Researcher: The target is a relaxase domain-containing protein from Actinomycetes, possibly a single domain of it: MGVHVSLVRVTQRGTSSKGRRVEYLASVGRSGDTFAGLCARSELPMLRRVDPYNSQILTARDMPQFISELEATRAGSAGQDVGVAGLLDDLLGLARRCASQAGLEVHLDGD

The starting design is an antibody Fv: VH: QVQLVQSGAEVKKPGASVKVSCKAFGYTFTLYSMHWVRQAPGQGLEWVGWILPINGETNYAQKFQGRVTMTRDTSISTAYMELSRLRSDDTAVYYCARYDFHGGSLDIWGQGTMVTVSS VL: DIQMTQSPSSVSASVGDRVTIACRASESNSNNLNWYQQRPGKAPQLLIYAASNLQSGVPSRFSGSGSGTDFTLTINSLQPEDFATYYCQQKRSKTLTFGGGTKLEIK

Co-folded model of the target and the binder:
């Protein structure tokens, strides 16, 4: 049971949802089970709402809070676990790209 | 040294309030949440609630809703729990405990504060 | 909320014995099951997190196992300092629940 995390570029043709297209730019190549577990154990507002049975879209507007929560998690005891630290660094990389470039989103996809 | 140091024992009359403090040492206070757990004499552990020091958000066990208030002062790395309208069955040792998001567990505990409620 | 049932409520054993303590959740959950030791007159201490991971500094004679609704704590070769009460604990959503405890007494 995991949460797959992707950085996507979104283009919109017209005003319909059918005109919305996504291009997958990058994904976290590490275990989505590890991220799902961190979210389930977290009491931080955004992370604790991540649902391993559903999909969520985070936009640039969400990135300040998402980055802050990932940084707090990384700075705590998770940073002493090499595999978890690497996962969080990868997630922060995607989030910071999303924050810095127009037209990007972070997609959280449950299994 | 990572540790939590709590305020001293309190003796209160029914109807009063008590405020217990918990000072954190040796770690960054805002990177973890703080839980409160109580234990009546001879009884098991009972979860009271938590506070998130980074933003002050709280969540209380239903049993304590309306009587407990948790606060913190990040400038001195200290969490507080106030319990009002005390009654004799609130007599217990009250612990603060750090919640570690990575392990999902209470990994550091304070020494406990005995609160005795008697007439 | 999840109800946590520990068994036995107490156990009497000798130094060197192998002791197993059970914890059952009323509903299946993730493996976010933790074990704590409380020696008489002391605060609880974390022993095991996420069902089977030993906390730093905990002797290897302690182990945890189980998943879903059924979890166990095992103490191999019981030592005098292991005389204590043991609690399991899970988190569901924003709330924590402790088991009723198992008191381990030395014969």
């Amino acid at each position: 049971m995991g949460v797959h995390v992707s950085l996507v570029r979104v283009t919109q043709r017209g005003t319909s949802s059918k005109g919305r297209r996504v291009e997958y730019l990058a994904s976290v190549g590490r275990s989505g089970d590890t991220f799902a577990g961190l979210c389930a154990r977290s009491e931080l507002p955004m992370l604790r709402r991540v649902d391993p049975y559903n999909s969520q879209i985070l936009t640039a507007r969400d990135m300040p809070q998402f980055i802050s929560e990932l940084e707090a998690t990384r700075a705590g005891s998770a940073g002493q676990d090499v595999g978890v630290a690497g996962l969080l660094d990868d997630l922060l990389g995607l989030a910071r790209r999303c924050a810095s470039q127009a037209g990007l989103e972070v997609h959280l996809d449950g299994d | 040294q990572v540790q939590l140091v709590q305020s001293g024992a309190e003796v209160k009359k029914p109807g009063a309030s008590v405020k217990v403090s918990c000072k954190a040492f040796g770690y960054t206070f805002t990177l973890y949440s703080m839980h409160w757990v109580r234990q009546a004499p001879g009884q098991g552990l009972e979860w009271v609630g938590w506070i998130l020091p980074i933003n002050g958000e709280t969540n209380y066990a239903q049993k304590f809703q309306g009587r407990v208030t948790m606060t913190r002062d990040t400038s001195i790395s200290t969490a507080y729990m106030e319990l009002s309208r005390l009654r004799s069955d609130d007599t217990a040792v009250y612990y603060c405990a750090r919640y570690d998001f990575h392990g999902g567990s209470l990994d550091i505990w304070g020494q406990g504060t005995m609160v005795t409620v008697s007439s | 909320d999840i109800q946590m049932t520990q068994s036995p409520s107490s156990v009497s054993a000798s130094v060197g014995d192998r002791v197993t303590i059970a914890c059952r959740a009323s509903e299946s959950n993730s493996n976010n099951l933790n074990w704590y030791q409380q020696r008489p007159g002391k605060a609880p201490q974390l022993l095991i997190y996420a069902a089977s991971n030993l906390q730093s500094g905990v002797p290897s004679r302690f182990s945890g196992s189980g998943s879903g609704t059924d979890f166990t704590l095992t103490i191999n070769s019981l030592q005098p300092e292991d005389f204590a009460t043991y609690y399991c604990q899970q988190k569901r959503s924003k709330t924590l629940t402790f088991g009723g405890g198992t008191k381990l007494e030395i014969k």

How does it sit on the target?

Modeller: Every structure and binding effect here comes from computation, not experiment. Numbering is sequential along each chain, and binder residues are marked VH or VL.

The interface centres on target Glu43, in a loop. VH Ser33 and His35 hydrogen-bond to it, while VH Trp50, Leu52 and Tyr99 and VL Lys91 surround it. Target Arg41, in a helix, makes hydrogen bonds with VH Tyr99 and His102 and touches VL Asn32. VH Phe101 rests on target Leu44, and VH Leu31 on target Ala72. Target Arg48 forms a salt bridge with VH Glu57 and lies against VL Lys94.

Researcher: Is VH Gly104 to Val predicted to strengthen or weaken binding?

Modeller: It is predicted to weaken it greatly. This CDR-H3 glycine only grazes target Arg41, and the variant has no reliable pose. The loop may need glycine's small size or backbone freedom.

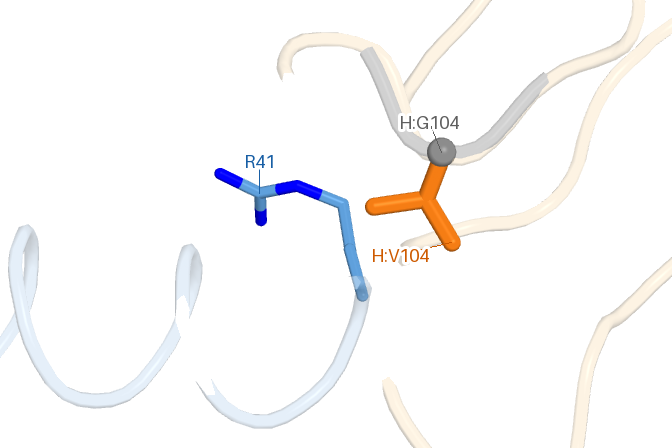
VH Gly104 to Val is overlaid on the parent pose near target Arg41, with the old residue gray, the new orange and the target blue. Each close-up shows one of several predicted models, with close polar atoms joined by dashes; some don't hold up in repeat predictions, and the text doesn't count them.

Researcher: Is the binder improved by VH Trp50 to His with VH Phe101 to Trp?

Modeller: It appears not; predicted binding is far worse. The original rings lie against target Glu43 and Leu44 respectively. With one smaller and the other larger, the binder cannot be placed confidently, and neither mutation can be blamed alone.

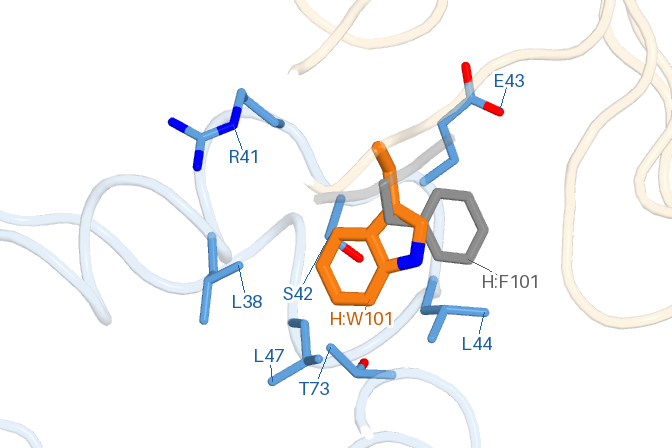
VH Phe101 to Trp is shown with target Arg41, Glu43 and Leu44.

Researcher: What do VH Ser33 to Asp and VH Phe101 to Gly do to affinity?

Modeller: They sharply reduce predicted affinity, leaving no dependable pose. Aspartate plausibly repels target Glu43 where serine offers a hydrogen bond, while glycine removes the ring touching target Leu44. Either could contribute.

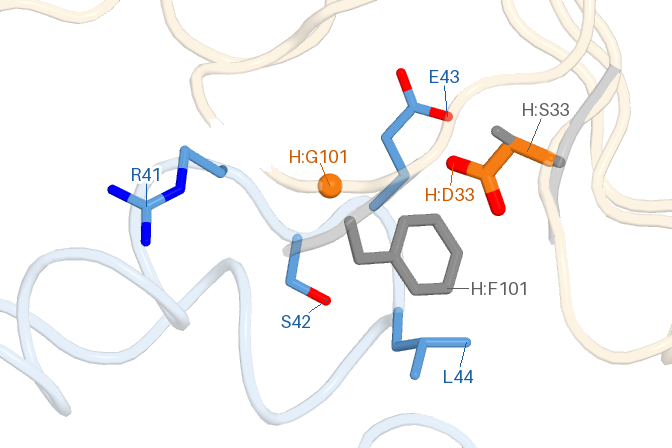
VH Ser33 to Asp and Phe101 to Gly are overlaid on the parent pose near target Glu43 and Leu44.

Researcher: Estimate whether VH Gly103 to Asp improves, impairs or maintains binding.

Modeller: It likely maintains predicted binding. Both residues merely brush target Arg41, so the new charge forms no salt bridge. Hydrogen bonds appear between VH Trp50 and target Glu43, and between the VH Phe101 backbone and target Arg41, without evident benefit. The starting design remains the parent sequence.

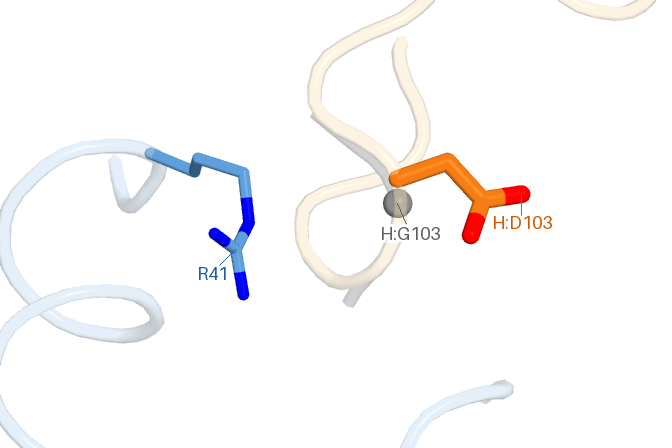
VH Gly103 to Asp is shown beside target Arg41.

Researcher: Where does VL Lys94 to Leu land relative to the parent sequence?

Modeller: Above it in predicted binding, so the mutation is carried forward. Lysine in CDR-L3 puts a positive charge beside target Arg48. Leucine keeps the packing, and presumably helps by removing that repulsion.

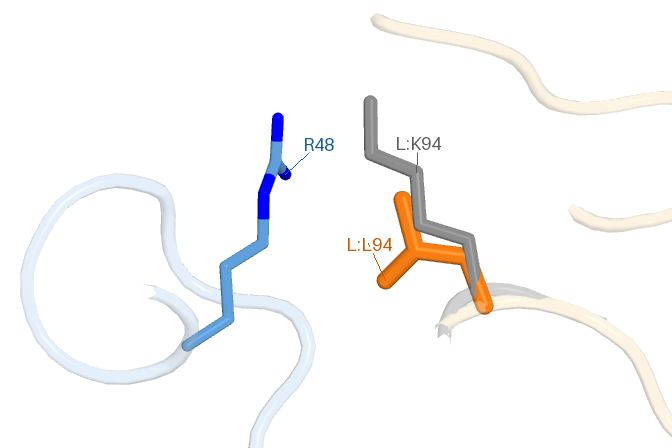
VL Lys94 to Leu is shown beside target Arg48.

Researcher: Is VH Ile54 to Asp with VH Phe101 to Tyr predicted to strengthen or weaken binding?

Modeller: It is predicted to weaken it severely, with no trustworthy pose. In the parent sequence, the CDR-H2 isoleucine skims target Leu44 and the phenylalanine covers target Ser42, Glu43 and Leu44. Both mutations add polarity near that leucine, which may be costly to bury.

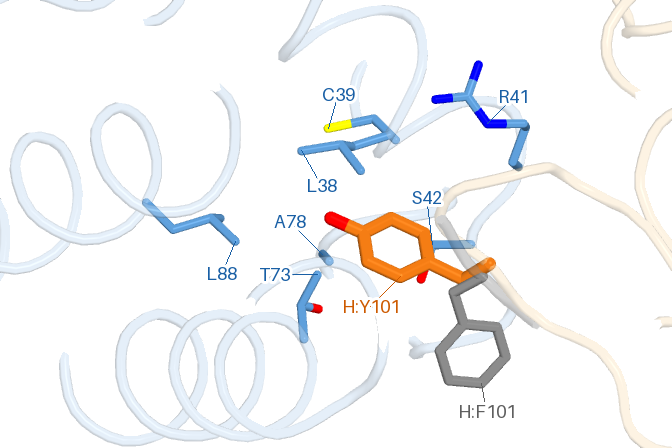
VH Phe101 to Tyr is overlaid on the parent pose near target Leu38, Arg41 and Ser42.

Researcher: Is the binder improved by VH Tyr99 to Val?

Modeller: It appears not; modelled binding worsens greatly and the pose becomes uncertain. Tyrosine hydrogen-bonds to the backbone of target Arg41 and presses against both that residue and target Glu43. Valine has no hydroxyl and probably lacks the reach.

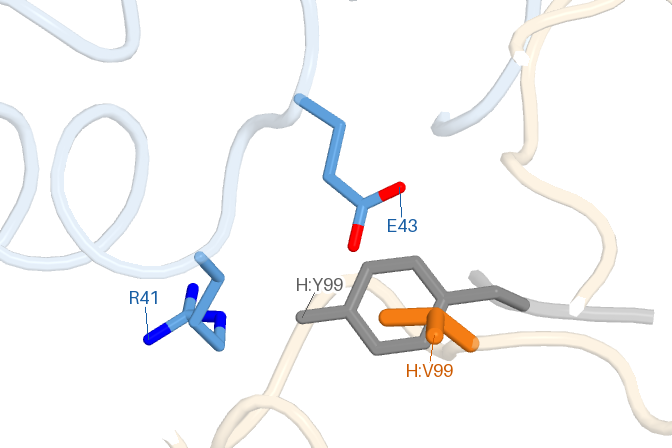
VH Tyr99 to Val is shown with target Arg41 and Glu43.

Researcher: What does VL Lys91 to Ile do to affinity?

Modeller: It reduces predicted affinity steeply. In the current parent sequence, this lysine forms a salt bridge with target Glu43 and a hydrogen bond to the target Arg41 backbone. An isoleucine side chain can make neither, which may explain why no convincing pose emerges.

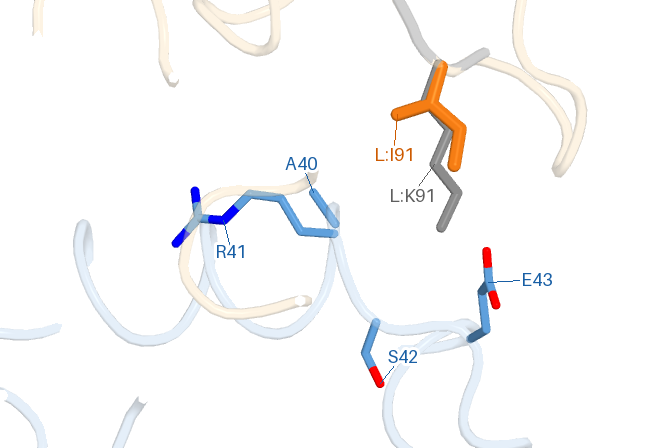
VL Lys91 to Ile is overlaid on the parent pose near target Arg41 and Glu43.

Researcher: Estimate whether VH Leu31 to Phe with VH Gly103 to Leu improves, impairs or maintains binding.

Modeller: It likely improves predicted binding, and both mutations join the parent sequence. VH Phe31, in CDR-H1, lies on the same helical target residues as the leucine it replaces, Ala72 and Ala75. VH Leu103 lightly touches target Ser77 as well as Arg41, and VL Leu94 gains contact with target Glu43. Fuller surface coverage may help, but the trial does not separate the two mutations.

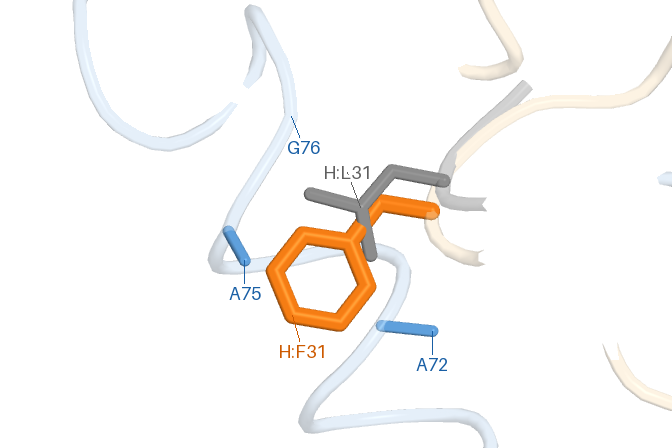
VH Leu31 to Phe is shown with target Ala72, Ala75 and Gly76.

Researcher: Where does VH Phe101 to Gly with VH His102 to Ile land relative to the parent sequence?

Modeller: Below it in predicted binding. Glycine gives up packing against target Ser42, Glu43 and Leu44. Isoleucine retains the backbone hydrogen bond to target Arg41 and contact with target Ser77, but trades target Leu38, Ala78 and Val84 for Thr73. Neighbouring contacts shift too, apparently without making up for the thinner CDR-H3 packing.

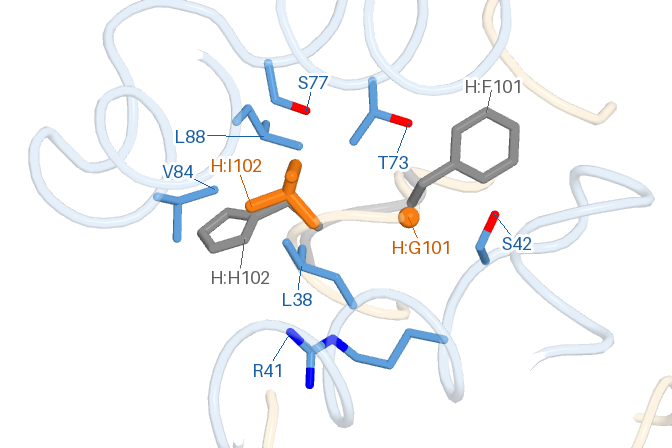
VH Phe101 to Gly and His102 to Ile are shown with target Leu38, Arg41, Thr73 and Ser77.

Researcher: Is VH Phe101 to Trp with VH Gly104 to Leu predicted to strengthen or weaken binding?

Modeller: It is predicted to weaken it greatly, and the placement is unreliable. Both mutations add bulk, one against target Ser42, Glu43 and Leu44, the other near target Arg41. Crowding is plausible and fits the earlier valine at VH 104.

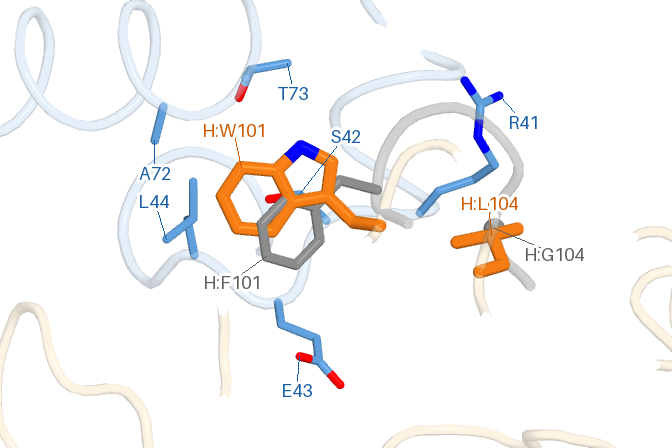
VH Phe101 to Trp and Gly104 to Leu are shown with target Arg41, Ser42, Glu43 and Leu44.

Researcher: Is the binder improved by VH Ser33 to Arg with VH Asp100 to Lys?

Modeller: It appears not; computed binding is much worse, with no settled pose. The serine hydrogen-bonds to target Glu43 and the aspartate to target Ser77. Long, positive replacements may not fit these short-range contacts, even though arginine complements glutamate in charge.

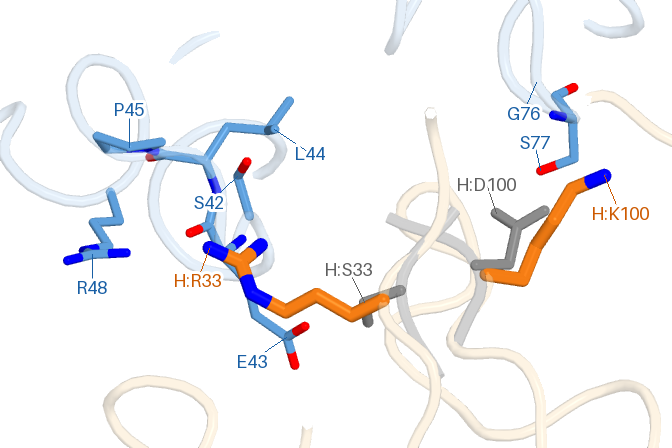
VH Ser33 to Arg and Asp100 to Lys are overlaid on the parent pose near target Glu43 and Ser77.

Researcher: What does VH Phe101 to Val do to affinity?

Modeller: It raises predicted affinity and enters the parent sequence. Valine gives up the ring's contacts with target Glu43 and Leu44, sitting against Arg41 and Ser42 and hydrogen-bonding to that arginine through its own backbone. VH His102 swaps its hydrogen bond with target Arg41 for one to the target Thr73 backbone, while VH Asp100 loses its bond to target Ser77. The compact side chain may let CDR-H3 settle more favourably.

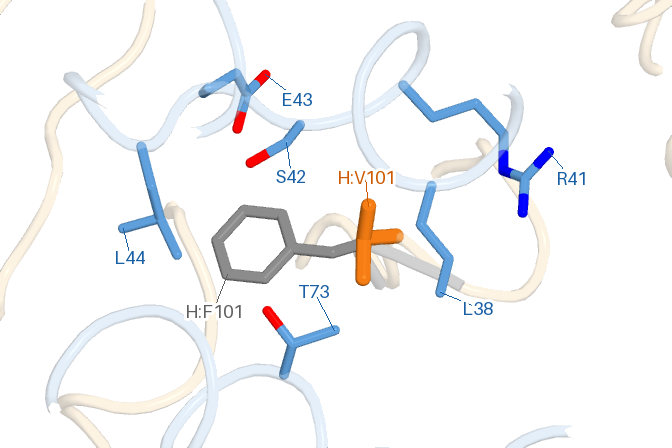
VH Phe101 to Val is shown with target Arg41, Ser42, Leu44 and Thr73.

Researcher: Estimate whether VH Val101 to Leu improves, impairs or maintains binding.

Modeller: It likely impairs predicted binding, so valine stays. Leucine keeps the interactions with target Arg41 but loses target Ser42, and VH His102 no longer packs against target Leu38 and Thr73. Valine's shorter, beta-branched shape seems to fit better.

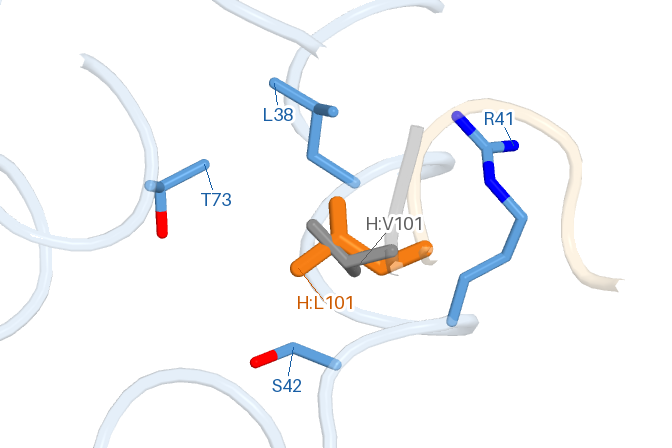
VH Val101 to Leu is shown with target Leu38, Arg41, Ser42 and Thr73.

Researcher: Where does VH Tyr99 to Asn with VL Leu94 to Phe land relative to the parent sequence?

Modeller: Far below it in predicted binding. Asparagine hydrogen-bonds to target Glu43 but loses tyrosine's packing and its bond to target Arg41. The bonds from VH His35 to target Glu43 and VH Val101 to target Arg41 also disappear. Phenylalanine adds contact with target Ser42, and other contacts form with target Glu71 and Ser77, but the central losses seem to outweigh them.

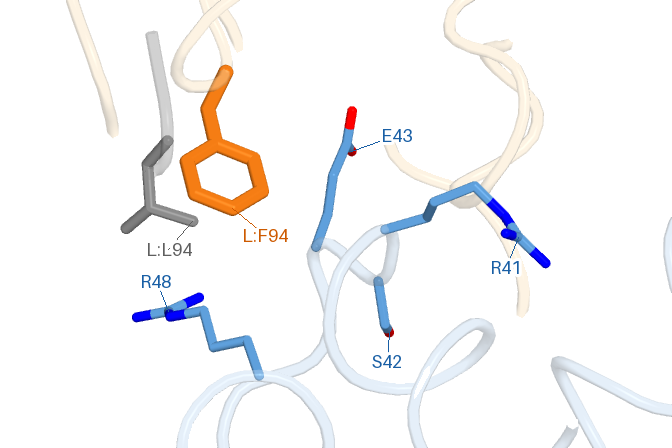
VL Leu94 to Phe is shown with target Ser42, Glu43 and Arg48.

Researcher: Is VH His35 to Ile predicted to strengthen or weaken binding?

Modeller: It is predicted to weaken it drastically, leaving no credible pose. Histidine hydrogen-bonds to target Glu43, and isoleucine probably leaves that enclosed carboxylate short of a polar partner.

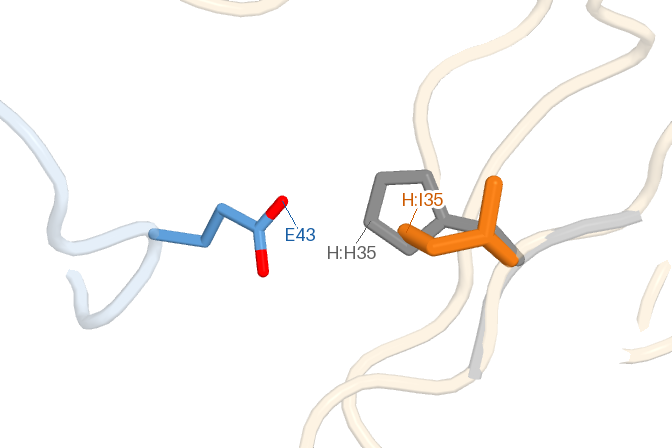
VH His35 to Ile is overlaid on the parent pose beside target Glu43.

Researcher: Which design ranks best overall?

Modeller: The one carrying VH Leu31 to Phe, VH Phe101 to Val, VH Gly103 to Leu and VL Lys94 to Leu. Its predicted binding is far better than the starting design's, and its interface is modelled with confidence.

Its sequence is: VH: QVQLVQSGAEVKKPGASVKVSCKAFGYTFTFYSMHWVRQAPGQGLEWVGWILPINGETNYAQKFQGRVTMTRDTSISTAYMELSRLRSDDTAVYYCARYDVHLGSLDIWGQGTMVTVSS VL: DIQMTQSPSSVSASVGDRVTIACRASESNSNNLNWYQQRPGKAPQLLIYAASNLQSGVPSRFSGSGSGTDFTLTINSLQPEDFATYYCQQKRSLTLTFGGGTKLEIK

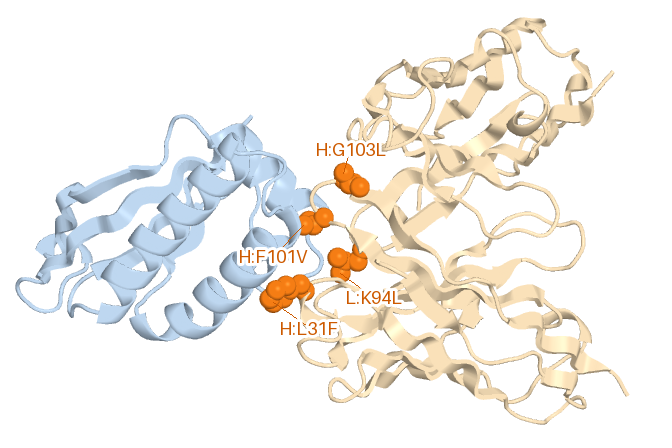
The whole final complex shows the target in pale blue, the binder in pale orange and side chains that differ from the start as orange spheres.

Researcher: What does this target want from a binder?

Modeller: The predictions favour polar partners for target Glu43, namely VH Ser33, VH His35 and positively charged VL Lys91, with VH Trp50 and Leu52 packed alongside. Around target Arg41, they favour tyrosine's ring and hydroxyl at VH 99 and compact valine at VH 101, with VH His102 reaching target Thr73 and Ser77. Near target Arg48, they favour uncharged leucine over lysine at VL 94, beside the VH Glu57 salt bridge. VH Phe31 and Leu103 are supported only as a pair.

They argue against hydrophobic replacements for the polar partners of target Glu43, shortening VH Tyr99, enlarging VH Val101 or adding bulk at VH Gly104.